User: The target is the ArnR1-like winged helix-turn-helix domain-containing protein from a Candidatus Helarchaeota archaeon.

Target sequence: MKGSIWNPTPLKNLILYALVRNKGVVLDAELLRLLQKDYSDLSESKLFQTLMQLEVPGLIHISRITKNKNRIELTRNGKELFKKMIK

Starting binder: DREPLSDEDIRELERRLEELAEEYDDRLRARLRLFDPGRGREFRRFLRRLIRRAIRFAEKSEEGFSPREVERIFADVAEDALEDFIERVRRRRR

Predicted complex (target, then binder):
């Protein structure tokens, strides 16, 4: 049951790519707007779920700046995973 | 629906997420033949962090996410984390 189904989803790839292009750090609202250019039906709920899924294996780190603002940071492990994906 | 969750709704959601987290913690213990207290503490710490983020998301959302939707998202992420944690343990045994 574990074959090719374990491939990263397109949204996870787009998030990692967006982080790489933005020096490894974006705000959650900025990330949502960037992704909606290519993924027009992306909801806050789907982005939140996917960000938490990326944090599970330690690929990103989410920290709170203000009540309504979160900082999304690409970790070293996330950079390494992204490099493997583009090879 | 744009009505924000009340403080009472948030407390109830947090309580339910804590119940779910206990179920996932029990499942990790059941999956590991040799329970490692450090691994158990690490997984519990992750689940508590996940609860805090789910609660903050519910608090900040003006889009009208129901407590049930937040619970479903939490459960999906916790399931992924359980499997990831089990795989980490298996790899380290080698």
């Amino acid at each position: 049951m574990k074959g090719s189904i374990w491939n990263p989803t397109p949204l996870k790839n787009l998030i990692l790519y967006a982080l790489v292009r933005n020096k490894g750090v974006v705000l959650d609202a900025e990330l949502l707007r960037l992704l909606q250019k290519d993924y027009s039906d992306l909801s806050e709920s789907k982005l939140f779920q996917t960000l938490m899924q990326l944090e599970v294996p330690g690929l990103i780190h989410i920290s709170r700046i203000t009540k309504n603002k979160n900082r999304i940071e690409l970790t070293r492990n996330g950079k390494e995973l992204f490099k493997k994906m583009i090879k | 629906d744009r009505e924000p969750l009340s403080d009472e709704d948030i407390r109830e959601l947090e309580r339910r997420l804590e119940e779910l987290a206990e179920e996932y913690d029990d499942r990790l213990r059941a999956r590991l033949r040799l329970f490692d207290p450090g691994r158990g503490r690490e997984f519990r710490r992750f689940l508590r962090r996940l609860i805090r983020r789910a609660i903050r998301f519910a608090e900040k959302s003006e889009e009208g996410f129901s407590p049930r939707e937040v619970e479903r998202i939490f459960a999906d992420v916790a399931e992924d984390a359980l499997e990831d944690f089990i795989e980490r343990v298996r790899r380290r045994r080698r």

Reply: Every structure and outcome here is a model's prediction rather than an experimental measurement.

User: Does V77L/E87Y make the binder less effective?

Reply: Yes, predicted binding is weaker. The binder's Val77 rests against the target's Met52, while Glu87 has no steady partner. Larger side chains may fit poorly, but the mutant cannot be placed reliably, so the cause is unclear.

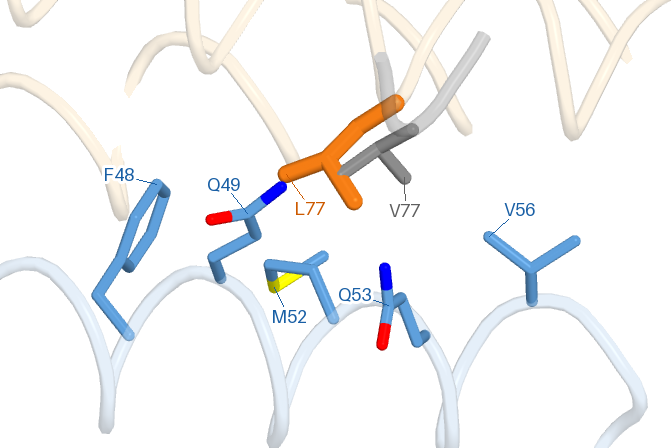
V77L beside the target's Phe48, Met52 and Val56, with the old side chain gray, the new one orange and target residues blue. The close-ups each come from a single predicted structure, whose polar contacts are dashed; the discussion ignores those that don't recur across predictions.

User: What's the verdict on R53H/I73M/A81T?

Reply: Unfavourable, with weaker predicted binding. The binder's Arg53 forms a salt bridge with the target's Glu55, Ile73 lies against Ser45, Phe48 and Gln49, and Ala81 meets Val56. The mutant's position is uncertain, so no single mutation can be blamed.

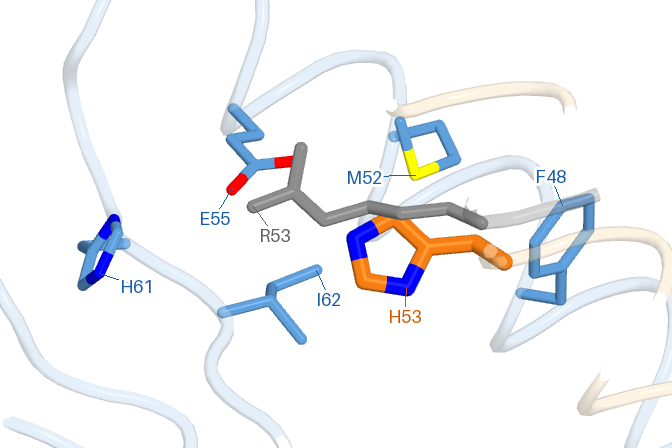
R53H near the target's Met52, Glu55 and Ile62.

User: Is F57H/D80L a stronger binder?

Reply: Yes, it is predicted to be far stronger and becomes the best design so far. Like phenylalanine, the binder's His57 packs against the target's Glu44 and Phe48, but its polar ring also hydrogen-bonds to Ser45. Leu80 trades aspartate's hydrogen bond to the target's Gln53 for packing against Gln53 and Val56, while the binder's Asp76 picks up a bond to Gln53. Either mutation could contribute.

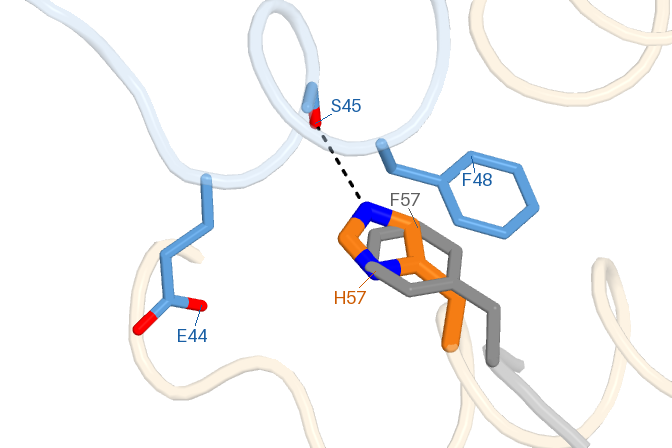
F57H with the target's Glu44, Ser45 and Phe48.

User: With D36T/R53M/R56E, does the binder become less sticky?

Reply: Yes, much less in the model. The binder's Met53 keeps arginine's packing against the target's Phe48, Met52 and Ile62, but loses the Glu55 salt bridge and a hydrogen bond to Ile62's backbone, which the binder's Arg49 now supplies. Glu56 replaces a like-charge encounter with a salt bridge to the target's Arg64, yet the combination still suffers. The binder's Leu80 also leaves the target's Val56, and position 36 has no lasting contact.

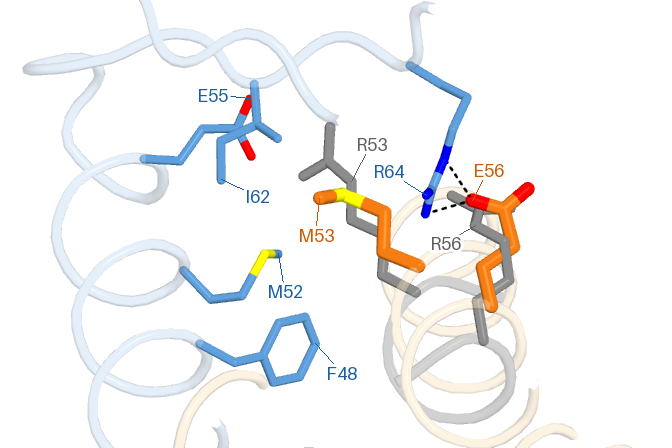
R53M/R56E among the target's Phe48, Met52, Glu55, Ile62 and Arg64.

User: Does K60S/F74A reduce the binder's effectiveness?

Reply: Yes, by a large predicted margin. The binder's Lys60 pairs with the target's Asp28, whereas the short, neutral serine touches Lys67 and Asn68. Phe74 makes no steady target contact but may support the binder's fold, and its Ile73 slips off the target's Phe48. Lost charge or lost support could be responsible.

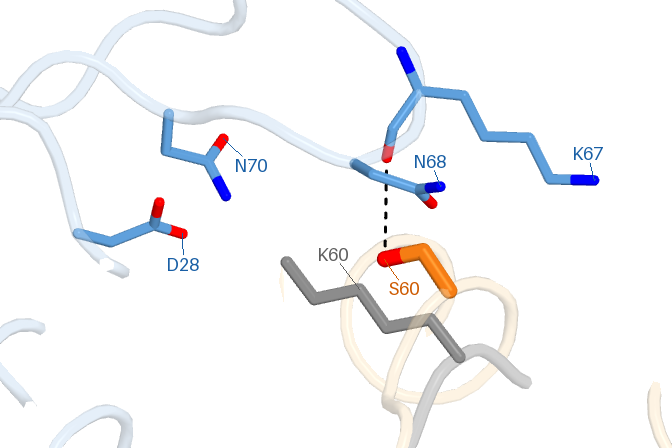
K60S near the target's Asp28, Lys67 and Asn68.

User: How does E19R/R53M/R56E fare?

Reply: Unfavourably, with weaker computed binding. Again the binder's Met53 gives up the target's Glu55, Glu56 pairs with Arg64, and Arg49 bonds to Ile62's backbone. The binder's Glu59 gains a salt bridge to the target's Lys67, but its Arg52 approaches the like-charged Arg64. Position 19 stays off the interface.

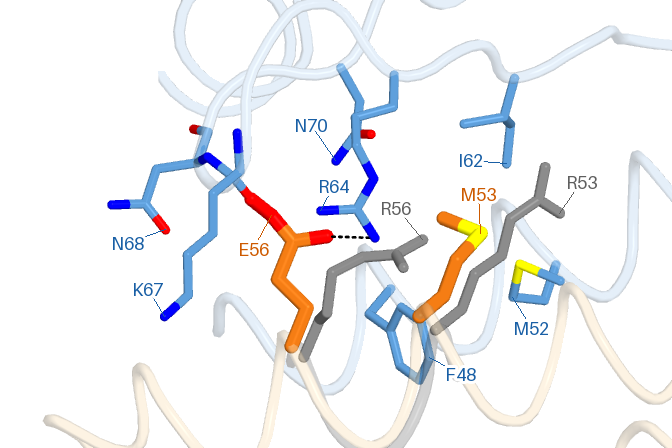
R53M/R56E with the target's Phe48, Met52, Ile62 and Arg64.

User: Does R53M/R91A bind more strongly?

Reply: No, it is expected to bind far more weakly. The binder's Met53 keeps the packing without arginine's polar contacts, and Asp76 loses its hydrogen bond to the target's Gln53. Position 91 has no steady partner either way. Recurring losses suggest that Arg53 matters in this design, although it never changes alone.

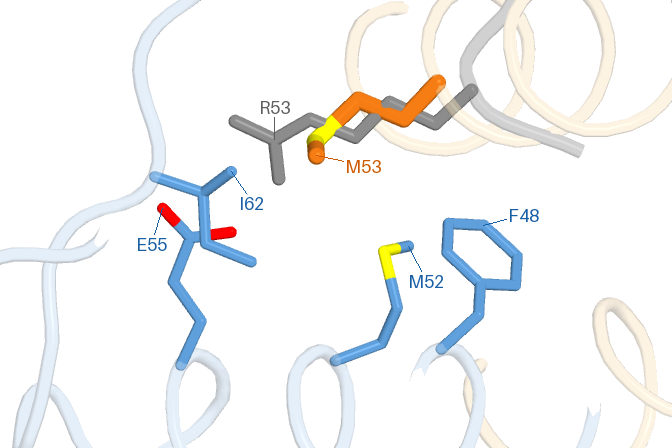
R53M beside the target's Phe48, Met52, Glu55 and Ile62.

User: Is the binder less sticky with E63Q/A81T?

Reply: Yes, far less, by prediction. The binder's Glu63 touches the target's Ser43 and hydrogen-bonds to Glu44's backbone, despite their matching charges, while Ala81 contacts Val56. Glutamine removes that charge, but no dependable arrangement emerges to explain the result.

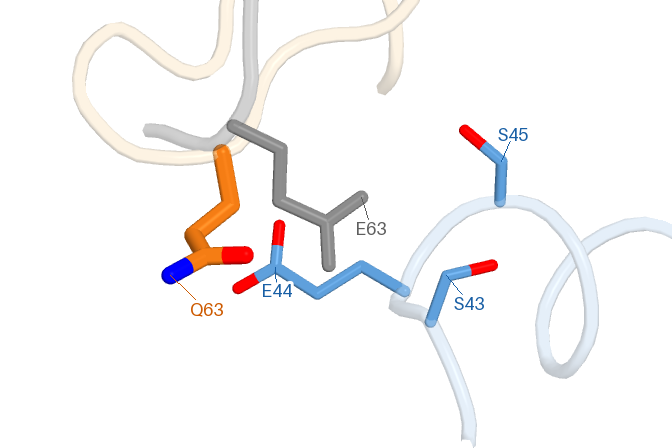
E63Q laid onto the earlier design's pose, near the target's Ser43, Glu44 and Ser45.

User: Does E63Y/D76H make binding less effective?

Reply: Yes, the predicted drop is large. Besides altering the binder's loop next to the target's Glu44, this removes Asp76, which hydrogen-bonds to the target's Gln49 and Gln53. Rings may suit these polar sites poorly, though the mutant's placement is too uncertain to tell.

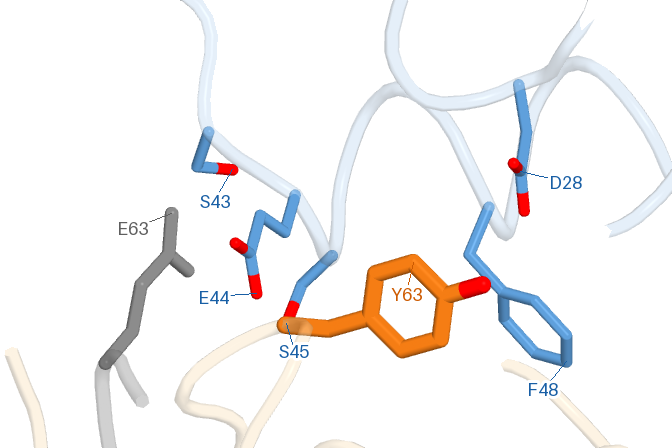
E63Y overlaid on the earlier design's pose, with the target's Ser43, Glu44 and Ser45.

User: What's the verdict on R53Y/V77Y?

Reply: Very unfavourable for predicted binding. The binder's Arg53 and Val77 both touch the target's Met52, so tyrosines might crowd it. That remains a guess, because the model finds no convincing way to dock this mutant.

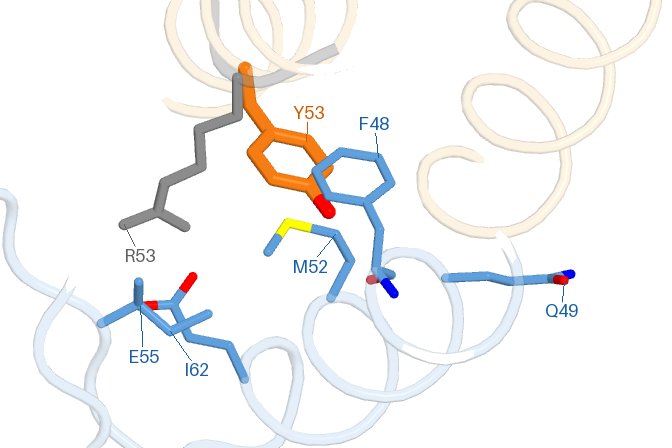
R53Y laid onto the earlier design's pose, among the target's Phe48, Met52, Glu55 and Ile62.

User: Is R33P/R53Y/D84V a stronger binder?

Reply: No, it is modelled as far weaker. The binder's Tyr53 retains arginine's packing and reaches the target's Asn70, but drops the Glu55 salt bridge and the backbone bond to Ile62. Asp76 also loses its bonds to the target's Gln49 and Gln53. Val84 touches the target's Val56, as aspartate does. The polar losses may matter, or Pro33, outside the interface, may strain its loop.

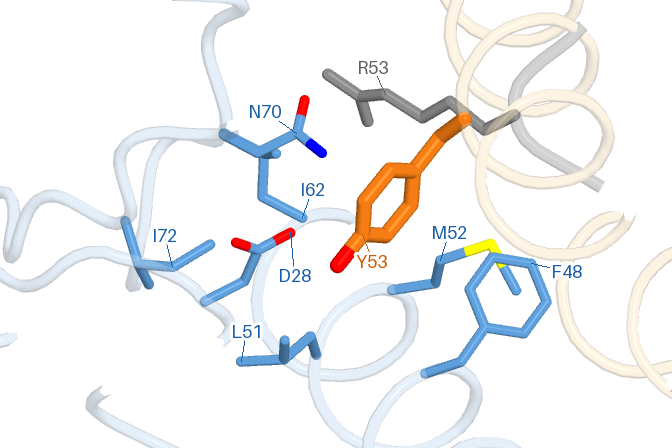
R53Y with the target's Phe48, Met52, Ile62 and Asn70.

User: Does F46Q/R56E/D84V leave the binder less sticky?

Reply: No, it is predicted to be stickier and becomes the best design so far. The binder's Glu56 turns repulsion from the target's Arg64 into a salt bridge, and Val84 offers the target's Val56 a nonpolar neighbour in place of a charge. These plausibly outweigh looser packing: Gln46 only grazes Val56, which phenylalanine covers, and Leu50 eases off the target's Met52. R56E and D84V also appear in weaker mutants, but those all lack Arg53.

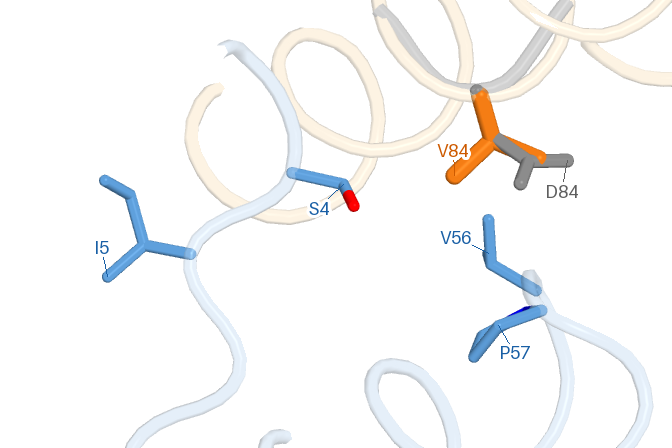
D84V beside the target's Val56 and Pro57.

User: Does L50I/A81Q render the binder less effective?

Reply: No, it is more effective in the model, and both mutations carry forward. The binder's Leu50 only brushes the target's Met52, whereas Ile50 packs against it, perhaps because its branch sits closer to the backbone. Gln81 contacts the target's Val56 just as alanine does.

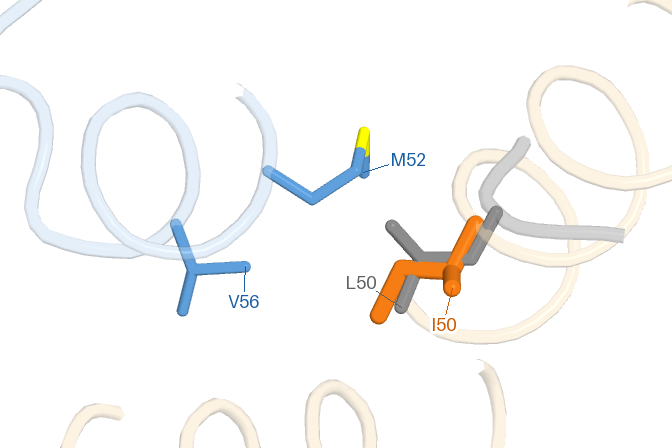
L50I near the target's Met52 and Val56.

User: How does A54T/E62R/F65P come out?

Reply: Favourably: predicted binding improves, making this the best design so far. The binder's Thr54 packs against the target's Phe48, which the smaller alanine scarcely reaches. Arg62 hardly touches the target's Glu44 but removes a negative charge beside it. Pro65, like phenylalanine, only skims the target's Ser45. Closer packing and less repulsion may both help.

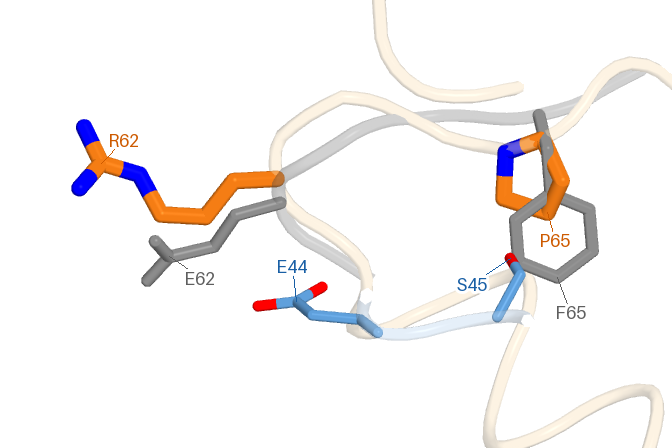
E62R/F65P with the target's Glu44 and Ser45.

User: Is R2G/R53M a stronger binder?

Reply: No, it is expected to bind about as well and is not kept. Position 2 makes no steady contact. The binder's Met53 preserves the packing but loses the salt bridge to the target's Glu55, while Arg49 takes over the bond to Ile62's backbone. That swap also occurs in the weaker R53M mutants, so the improved interface elsewhere may explain the tolerance here.

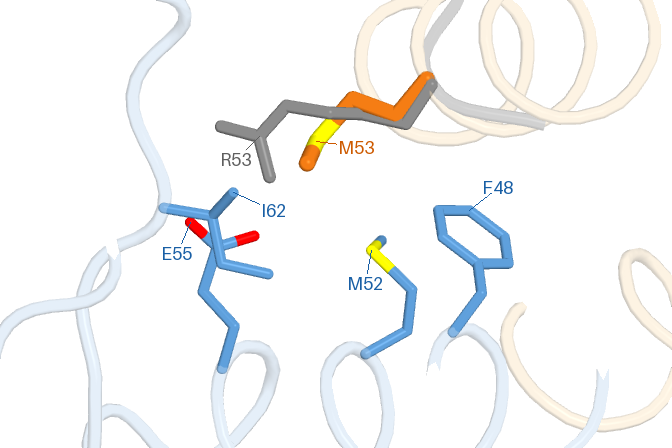
R53M among the target's Phe48, Met52, Glu55 and Ile62.

User: With E19R/Q81A, is the binder less sticky?

Reply: No, predicted stickiness is about equal, so the best design so far stands. The binder's position 19 remains out of contact, and Ala81 meets the target's Val56 as glutamine does. Glu63 gains a bond to the target's Ser45 backbone without evident benefit. This suggests that Ile50 contributes more than Gln81 to their joint improvement.

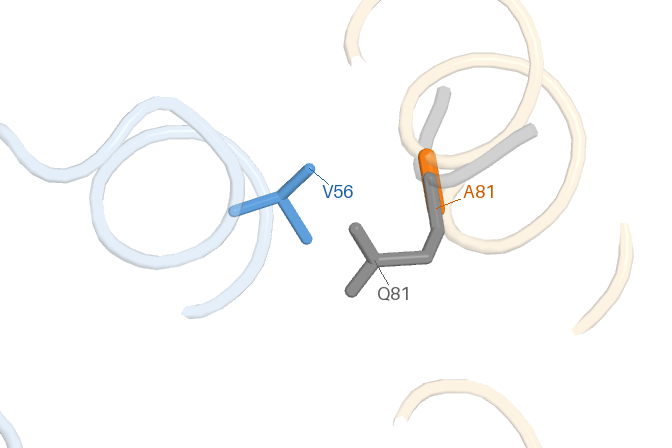
Q81A next to the target's Val56.

User: Which design is best overall?

Reply: It carries F46Q/L50I/A54T/R56E/F57H/E62R/F65P/D80L/A81Q/D84V, has a confidently modelled interface and is predicted to bind far better than the starting binder.

Final sequence: DREPLSDEDIRELERRLEELAEEYDDRLRARLRLFDPGRGREFRRQLRRIIRRTIEHAEKSREGPSPREVERIFADVAELQLEVFIERVRRRRR

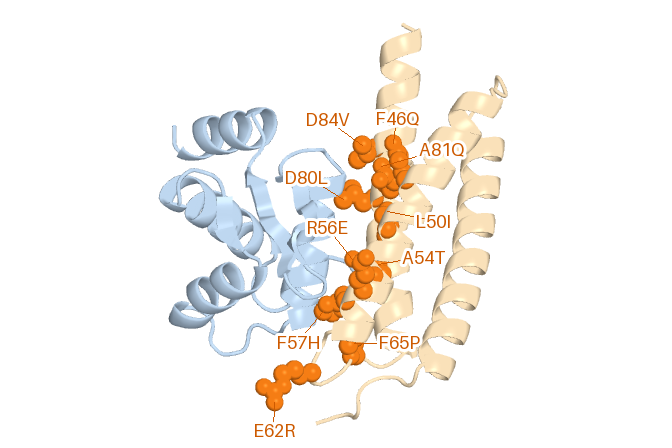
The final complex, with the target pale blue, the binder pale orange and side chains that differ from the start as orange spheres.

User: What does this target want from a binder?

Reply: The predictions favor close packing along the target helix bearing Phe48, Met52 and Val56. On the binder, Thr54 and Ile73 cover Phe48, Ile50 and Val77 meet Met52, and nonpolar Leu80 and Val84 lie against Val56. Position 81 accepts alanine or glutamine.

Around that patch, they favor matched polar partners: the binder's His57 for the target's Ser45, Asp76 for Gln49 and Gln53, Glu56 for Arg64, and Lys60 for Asp28. Arginine is the safest choice at 53, combining packing with a salt bridge to the target's Glu55, though methionine is tolerated in the improved design.

They argue against a positive charge at binder position 56, a negative one at 62, rings at 53, larger residues at 77, and replacing Lys60, Glu63 or Asp76. Because the mutations come in groups, each preference is an inference.